# Editing a minibinder against a Tox-REase-5 domain-containing protein

The target was a Tox-REase-5 domain-containing protein from Morganellaceae.

Target sequence: MNKEYPAPDDDRKAKRDTNDIVSSEIGSGNNKSSYQIGKYNPDFWNNDNNVVSKNNCYAYACNICVDNIPDPCYRKYSRLVSSRRELEEGMEYDGLVKISDGNVTPRVQGTKDKPAWRVAVFATISGVDHFGYHFFREVWSGNLSDSYYFWAHKFHTEKVTNITYKEGKLNHLIRNPVVEMRELCNAKIVQPKYELVGYYLVKPDVKIGTP

Starting binder sequence: MSSEEVYRILEARFREDNPDAYEALRDVMSARSEEEFRRRFKRHRRLLSANMFYIALNYFKELLARRRR

All structures and binding outcomes here were computed, not measured.

## Trial 1: I55T

Judged against the starting design, I55T conferred no clear change in predicted binding and was not kept. In the binder's helix 4, I55 had only grazed the target's K188, I189 and Q191. The smaller, polar threonine still grazed the last two, so little packing seemed to be at stake.

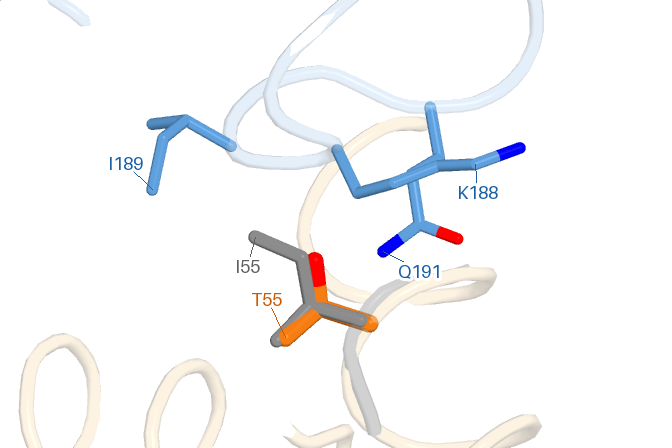
I55T beside the target's K188, I189 and Q191, with the old side chain gray, the new one orange and target residues blue. In every panel, a dashed line is a polar contact in that particular model; only those that persist from model to model count as bonds in the text.

## Trial 2: I9F, L47I and V55 in place of I55

What I9F, L47I and I55V did together was boost predicted binding, making this the best design so far. In helix 1, I9 had lacked a steady contact, whereas the larger F9 packed on the target's I189. V55 settled against the target's Q191, and I47 retained the backbone hydrogen bond to its H156. Added packing may have helped, but no edit could be credited alone.

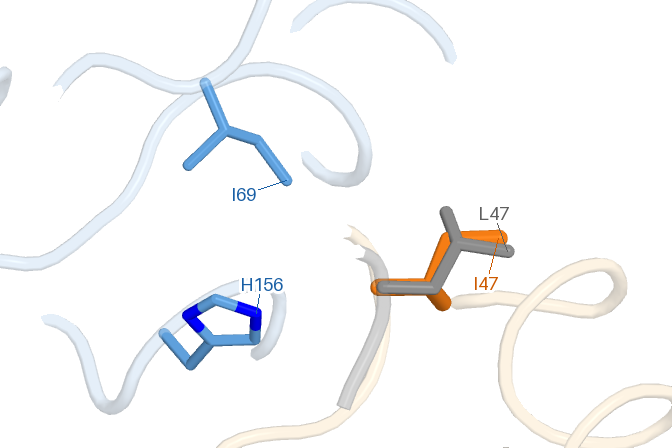
L47I beside the target's I69 and H156.

## Trial 3: V6D and V55S

With V6D and V55S, predicted binding deteriorated sharply relative to the best design so far, and both were discarded. The binder's V6 had rested on the target's K188 and I189, and V55 on its Q191. The variant could not be placed reliably, perhaps because two nonpolar contacts had given way to polar groups, which are costly to bury.

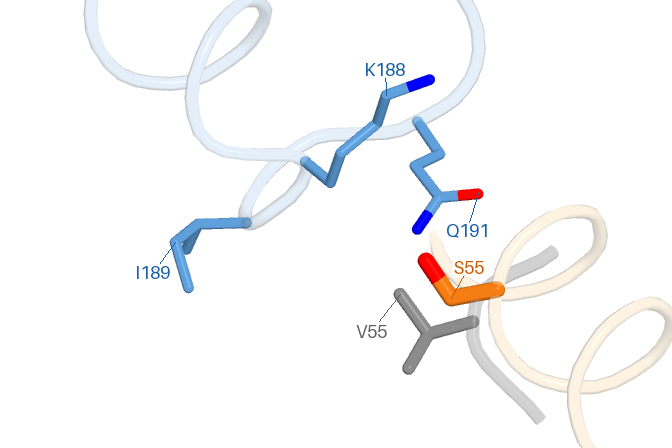
V55S, laid onto the earlier design's pose, beside the target's K188, I189 and Q191.

## Trial 4: R46K and F53V

The R46K and F53V variant looked like a worse binder in the predictions and was set aside. In helix 3, R46 had hydrogen-bonded to the backbone of the target's I69 and packed on P211. Lysine lost both contacts, though it bonded to the target's N68. In helix 4, F53 had packed on the target's H130, which the shorter valine hardly reached. Either loss could have mattered.

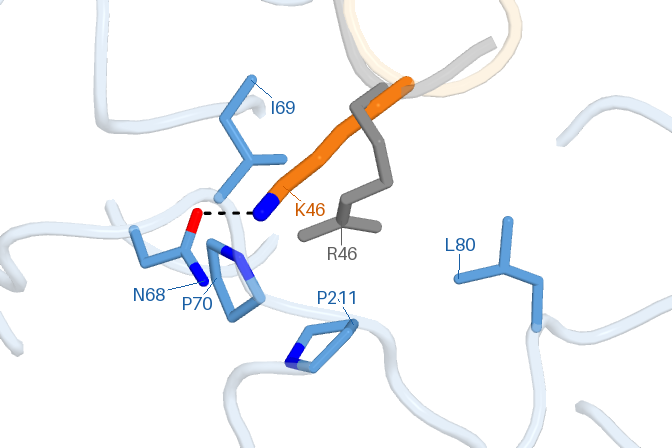
R46K beside the target's N68, I69, P70, L80 and P211.

## Trial 5: V6A

V6A was predicted to disfavor complex formation and was not kept. Alanine lacks the two methyl groups with which valine had met the target's K188 and I189, and no dependable pose emerged. Because this edit came alone, it suggested that the binder needed some bulk at position 6.

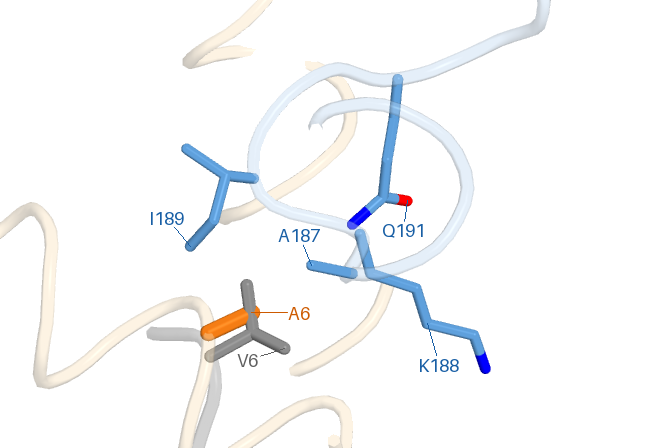
V6A beside the target's A187, K188, I189 and Q191.

## Trial 6: D17E

Once D17E was introduced, the binder was predicted to be neither tighter nor weaker, so D17 stayed. This helix 1 aspartate had formed a salt bridge with the target's K159. The longer glutamate kept only the packing against that lysine, suggesting that the charge pair contributed little.

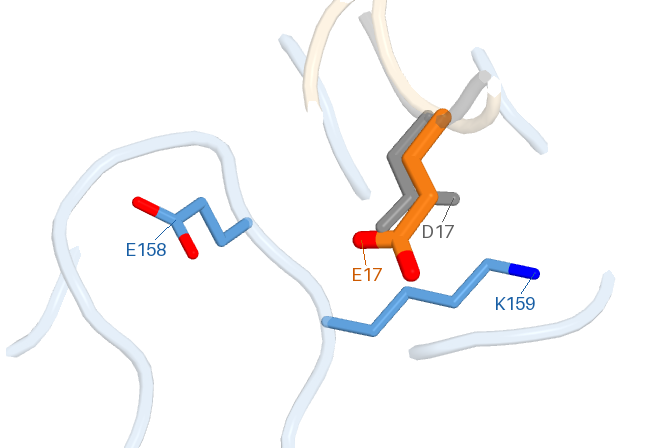
D17E beside the target's E158 and K159.

## Trial 7: V6L and V55I

Judged against the best design so far, V6L and V55I conferred diminished predicted binding and were dropped. Both larger side chains merely brushed the target around K188, I189 and Q191, where the valines had packed. The binder's F9 also lost the target's I189. The extra bulk may have unsettled a close fit.

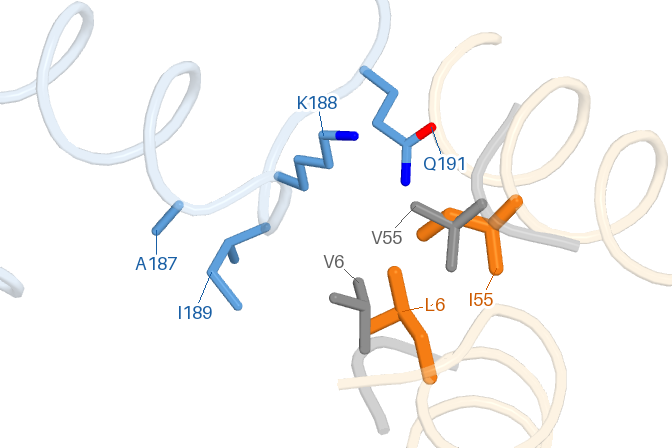
V6L and V55I beside the target's A187, K188, I189 and Q191.

## Trial 8: S3N and K42E

S3N and K42E together boosted predicted binding and were carried forward. Neither original residue had touched the target steadily. N3, in helix 1, hydrogen-bonded to the target's K188, while E42, in helix 3, just reached its H130. The new bond was a plausible cause, although the charge reversal could also have contributed.

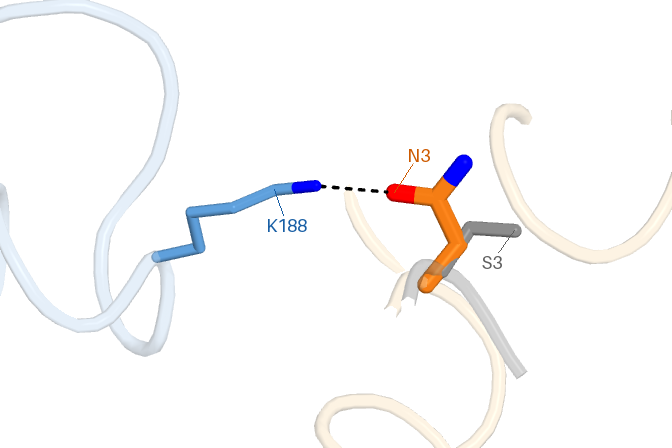
S3N beside the target's K188.

## Trial 9: F14N and A50N

With F14N and A50N, predicted binding persisted essentially unchanged, and neither was adopted. At position 14 in helix 1, packing on the target's E158 became a hydrogen bond. In helix 4, N50 kept alanine's contact with the target's H130 and added G132. The binder's D17 lost its salt bridge, and the gains and losses may have balanced.

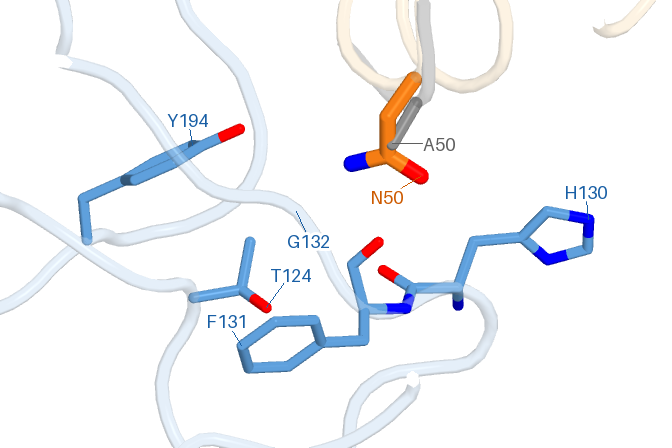
A50N beside the target's H130, F131 and G132.

## Trial 10: I47T

The I47T variant looked like neither a better nor a worse binder in the predictions, so I47 remained. Both residues, in helix 3, hydrogen-bonded to the target's H156 through the binder's backbone, which probably explained why the side chain made little difference.

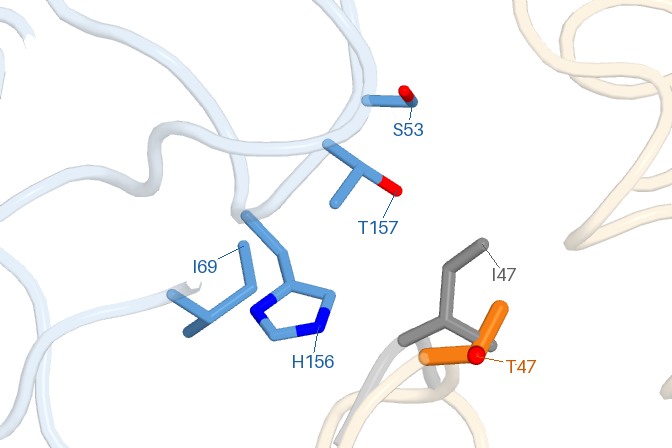
I47T beside the target's S53, I69, H156 and T157.

## Trial 11: F14L and S30A

F14L and S30A were predicted to favor complex formation and entered the best design so far. Leucine packed on the target's E158 as phenylalanine had, and the binder's R13 now packed there too, although D17 lost its salt bridge and approached the like-charged E158. Position 30, in helix 2, made no steady contact either way. Alanine may have stabilized that helix, but the contacts offered no clear explanation.

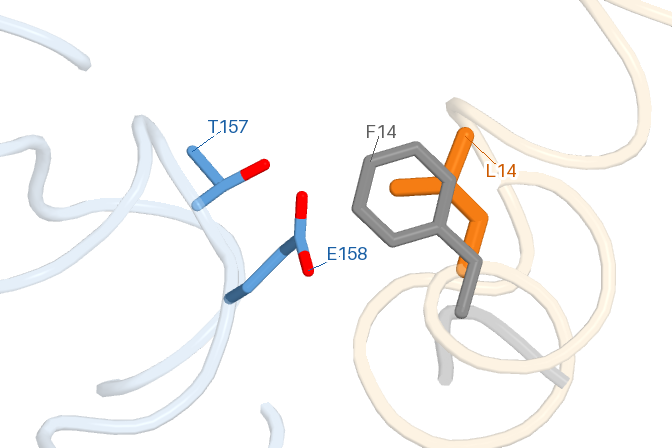
F14L beside the target's T157 and E158.

## Trial 12: V28I

Once V28I was introduced, the binder became tighter in the predictions, and the edit was kept. Neither residue at this helix 2 position touched the target steadily. However, the binder's V6 and L10 gained packing on the target's I189, and R13 on its F155, while M52 and Y54 lost some. The added carbon may have acted indirectly, adjusting how the helices sat.

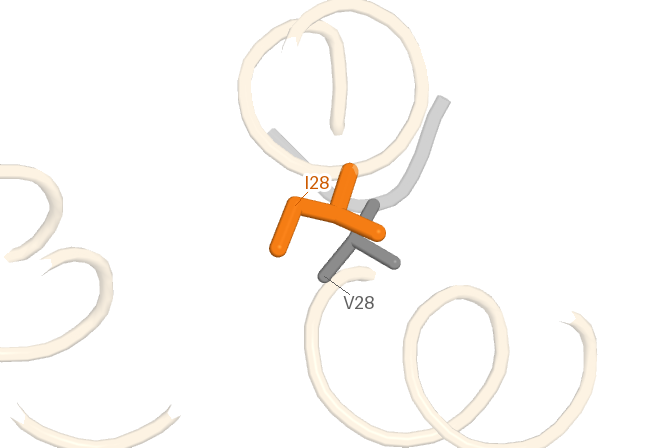
V28I, with no target residue close enough to be drawn.

## Trial 13: A50G

Judged against the best design so far, A50G conferred weaker predicted binding and was discarded. Alanine's methyl group had rested on the target's H130, and glycine made no steady contact. Glycine's flexibility may also have loosened helix 4.

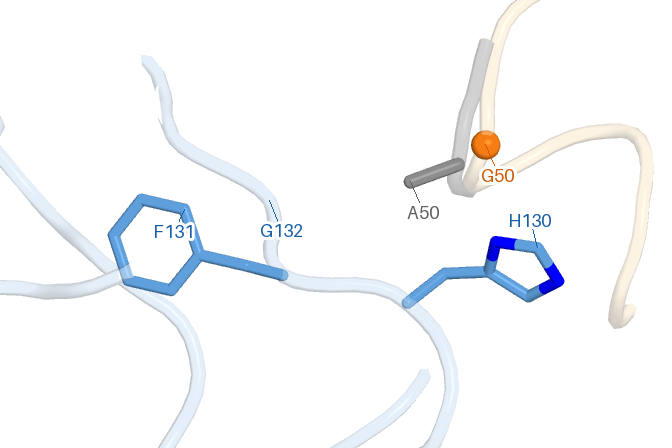
A50G beside the target's H130, F131 and G132.

## Trial 14: L14F and F53M

L14F and F53M reduced predicted binding greatly and were not retained. F14 still packed on the target's E158 and M53 on its H130, but the binder's L10 and R13 lost the target's I189 and F155. Since earlier designs had accommodated F14, replacing the rigid ring at 53 with flexible methionine was a possible cause, though it was not tested alone.

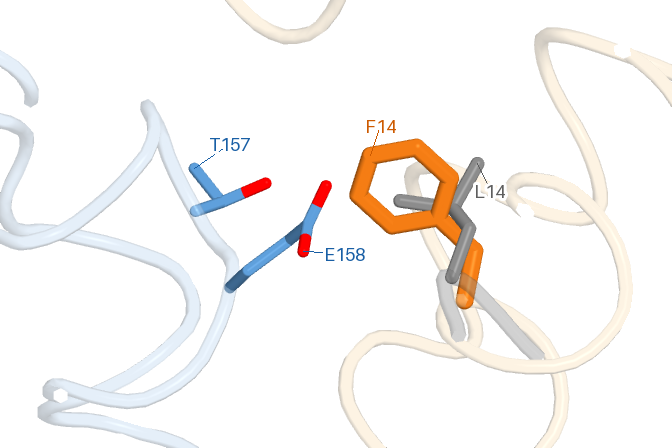
L14F beside the target's T157 and E158.

## Trial 15: L14M and Y54F

With L14M and Y54F, predicted binding deteriorated steeply, and both were dropped. M14 lost leucine's contact with the target's E158. In helix 4, Y54 had hydrogen-bonded to the backbone of the target's D129 and H130. Phenylalanine packed widely there but, lacking the hydroxyl, made neither bond. Those bonds may have been worth more than the packing, although M14 could have shared the blame.

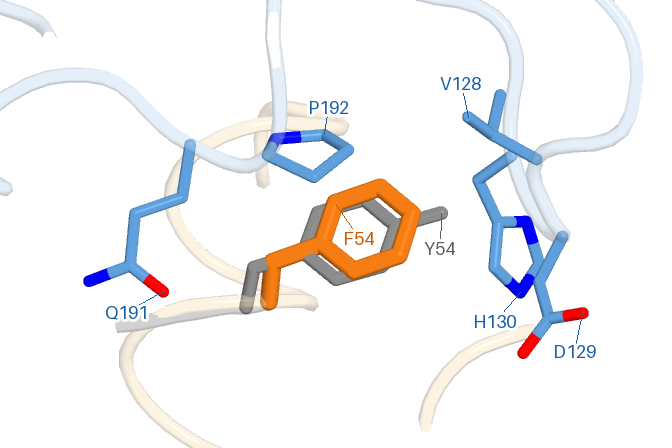
Y54F beside the target's V128, D129, H130, Q191 and P192.

## Trial 16: A50L and N51Q

The A50L and N51Q variant looked like a far worse binder in the predictions and was set aside. A50 had sat against the target's H130, and N51 had hydrogen-bonded to the backbone of its I189 and Q191. No trustworthy pose was found. Leucine may have crowded the site, or the longer glutamine may have misplaced its amide.

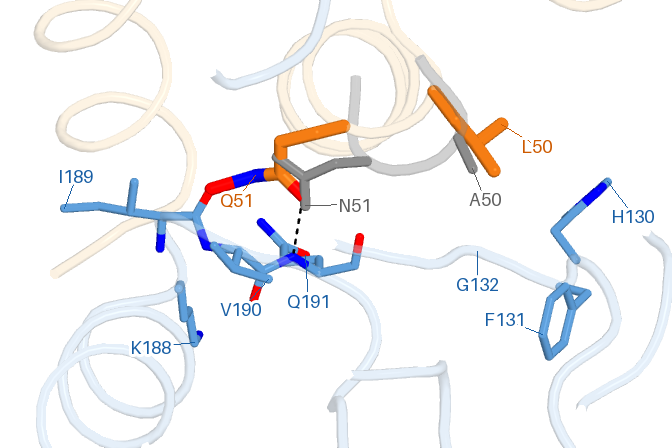
N51Q and A50L beside the target's H130, G132, I189, V190 and Q191.

## Trial 17: L10F and E42D

L10F and E42D were predicted to disfavor complex formation and were not kept. In helix 1, F10 retained leucine's contact with the target's I189 and added F155, but the binder's R13 lost F155, and L14 and D17 lost packing on the target's E158. D42, like glutamate, only skimmed the target's H130. The ring may have displaced its neighbors.

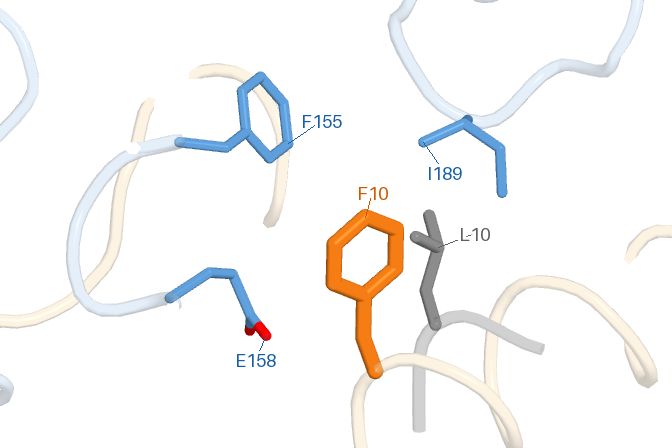
L10F beside the target's F155, E158 and I189.

## Trial 18: D17Y and R46L

Once D17Y and R46L were introduced, the binder was predicted to be weaker, and neither was adopted. Y17 packed on the target's V52 and K159 but lost aspartate's hydrogen bond to the K159 backbone. L46 kept arginine's packing on the target's I69 and P211 but lost the bonds to I69 and H156. Packing apparently did not make up for these polar contacts.

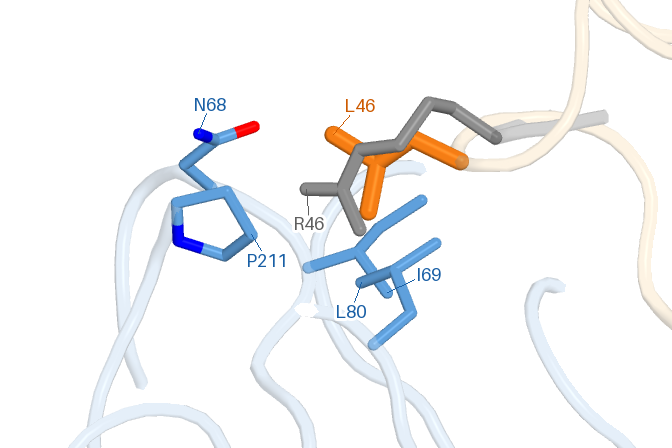
R46L beside the target's N68, I69, L80 and P211.

## The final design and what the target wants

The best design overall came from trial 12 and carried S3N, I9F, F14L, V28I, S30A, K42E, L47I and I55V. It was predicted to bind far better than the start, with a confidently modelled interface.

Final binder sequence: MSNEEVYRFLEARLREDNPDAYEALRDIMAARSEEEFRRRFERHRRILSANMFYVALNYFKELLARRRR

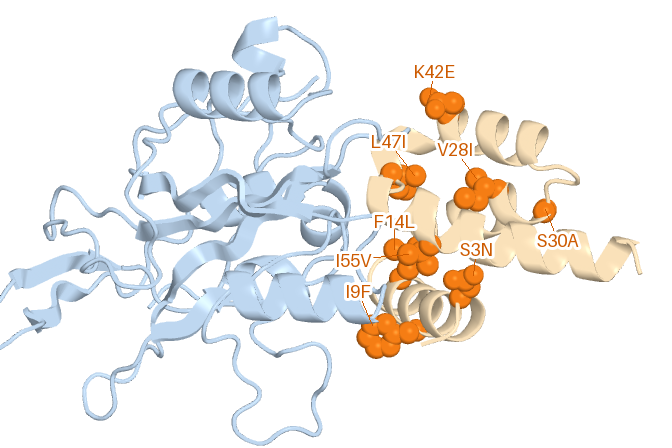
The final complex, with the target pale blue, the binder pale orange and the side chains that differ from the start as orange spheres.

The predictions favored closely fitted nonpolar side chains around the target's K188 to Q191: V6, F9, L10 and V55 on the binder, with N3 bonding to K188. Against the target's H130, they favored a compact residue at binder position 50 and a ring at 53, and against its E158, leucine at 14. They also favored keeping the binder's R46, N51 and Y54, whose polar groups reached the backbone of target loops. Many of these preferences rested on combined edits.

Binder position 47 tolerated a polar replacement, and the salt bridge at 17 appeared dispensable, while position 28 mattered without touching the target. The predictions argued most directly against shrinking V6 or placing glycine at 50, and more tentatively against enlarging snug side chains or trading hydrogen bonds to the target's backbone for extra packing.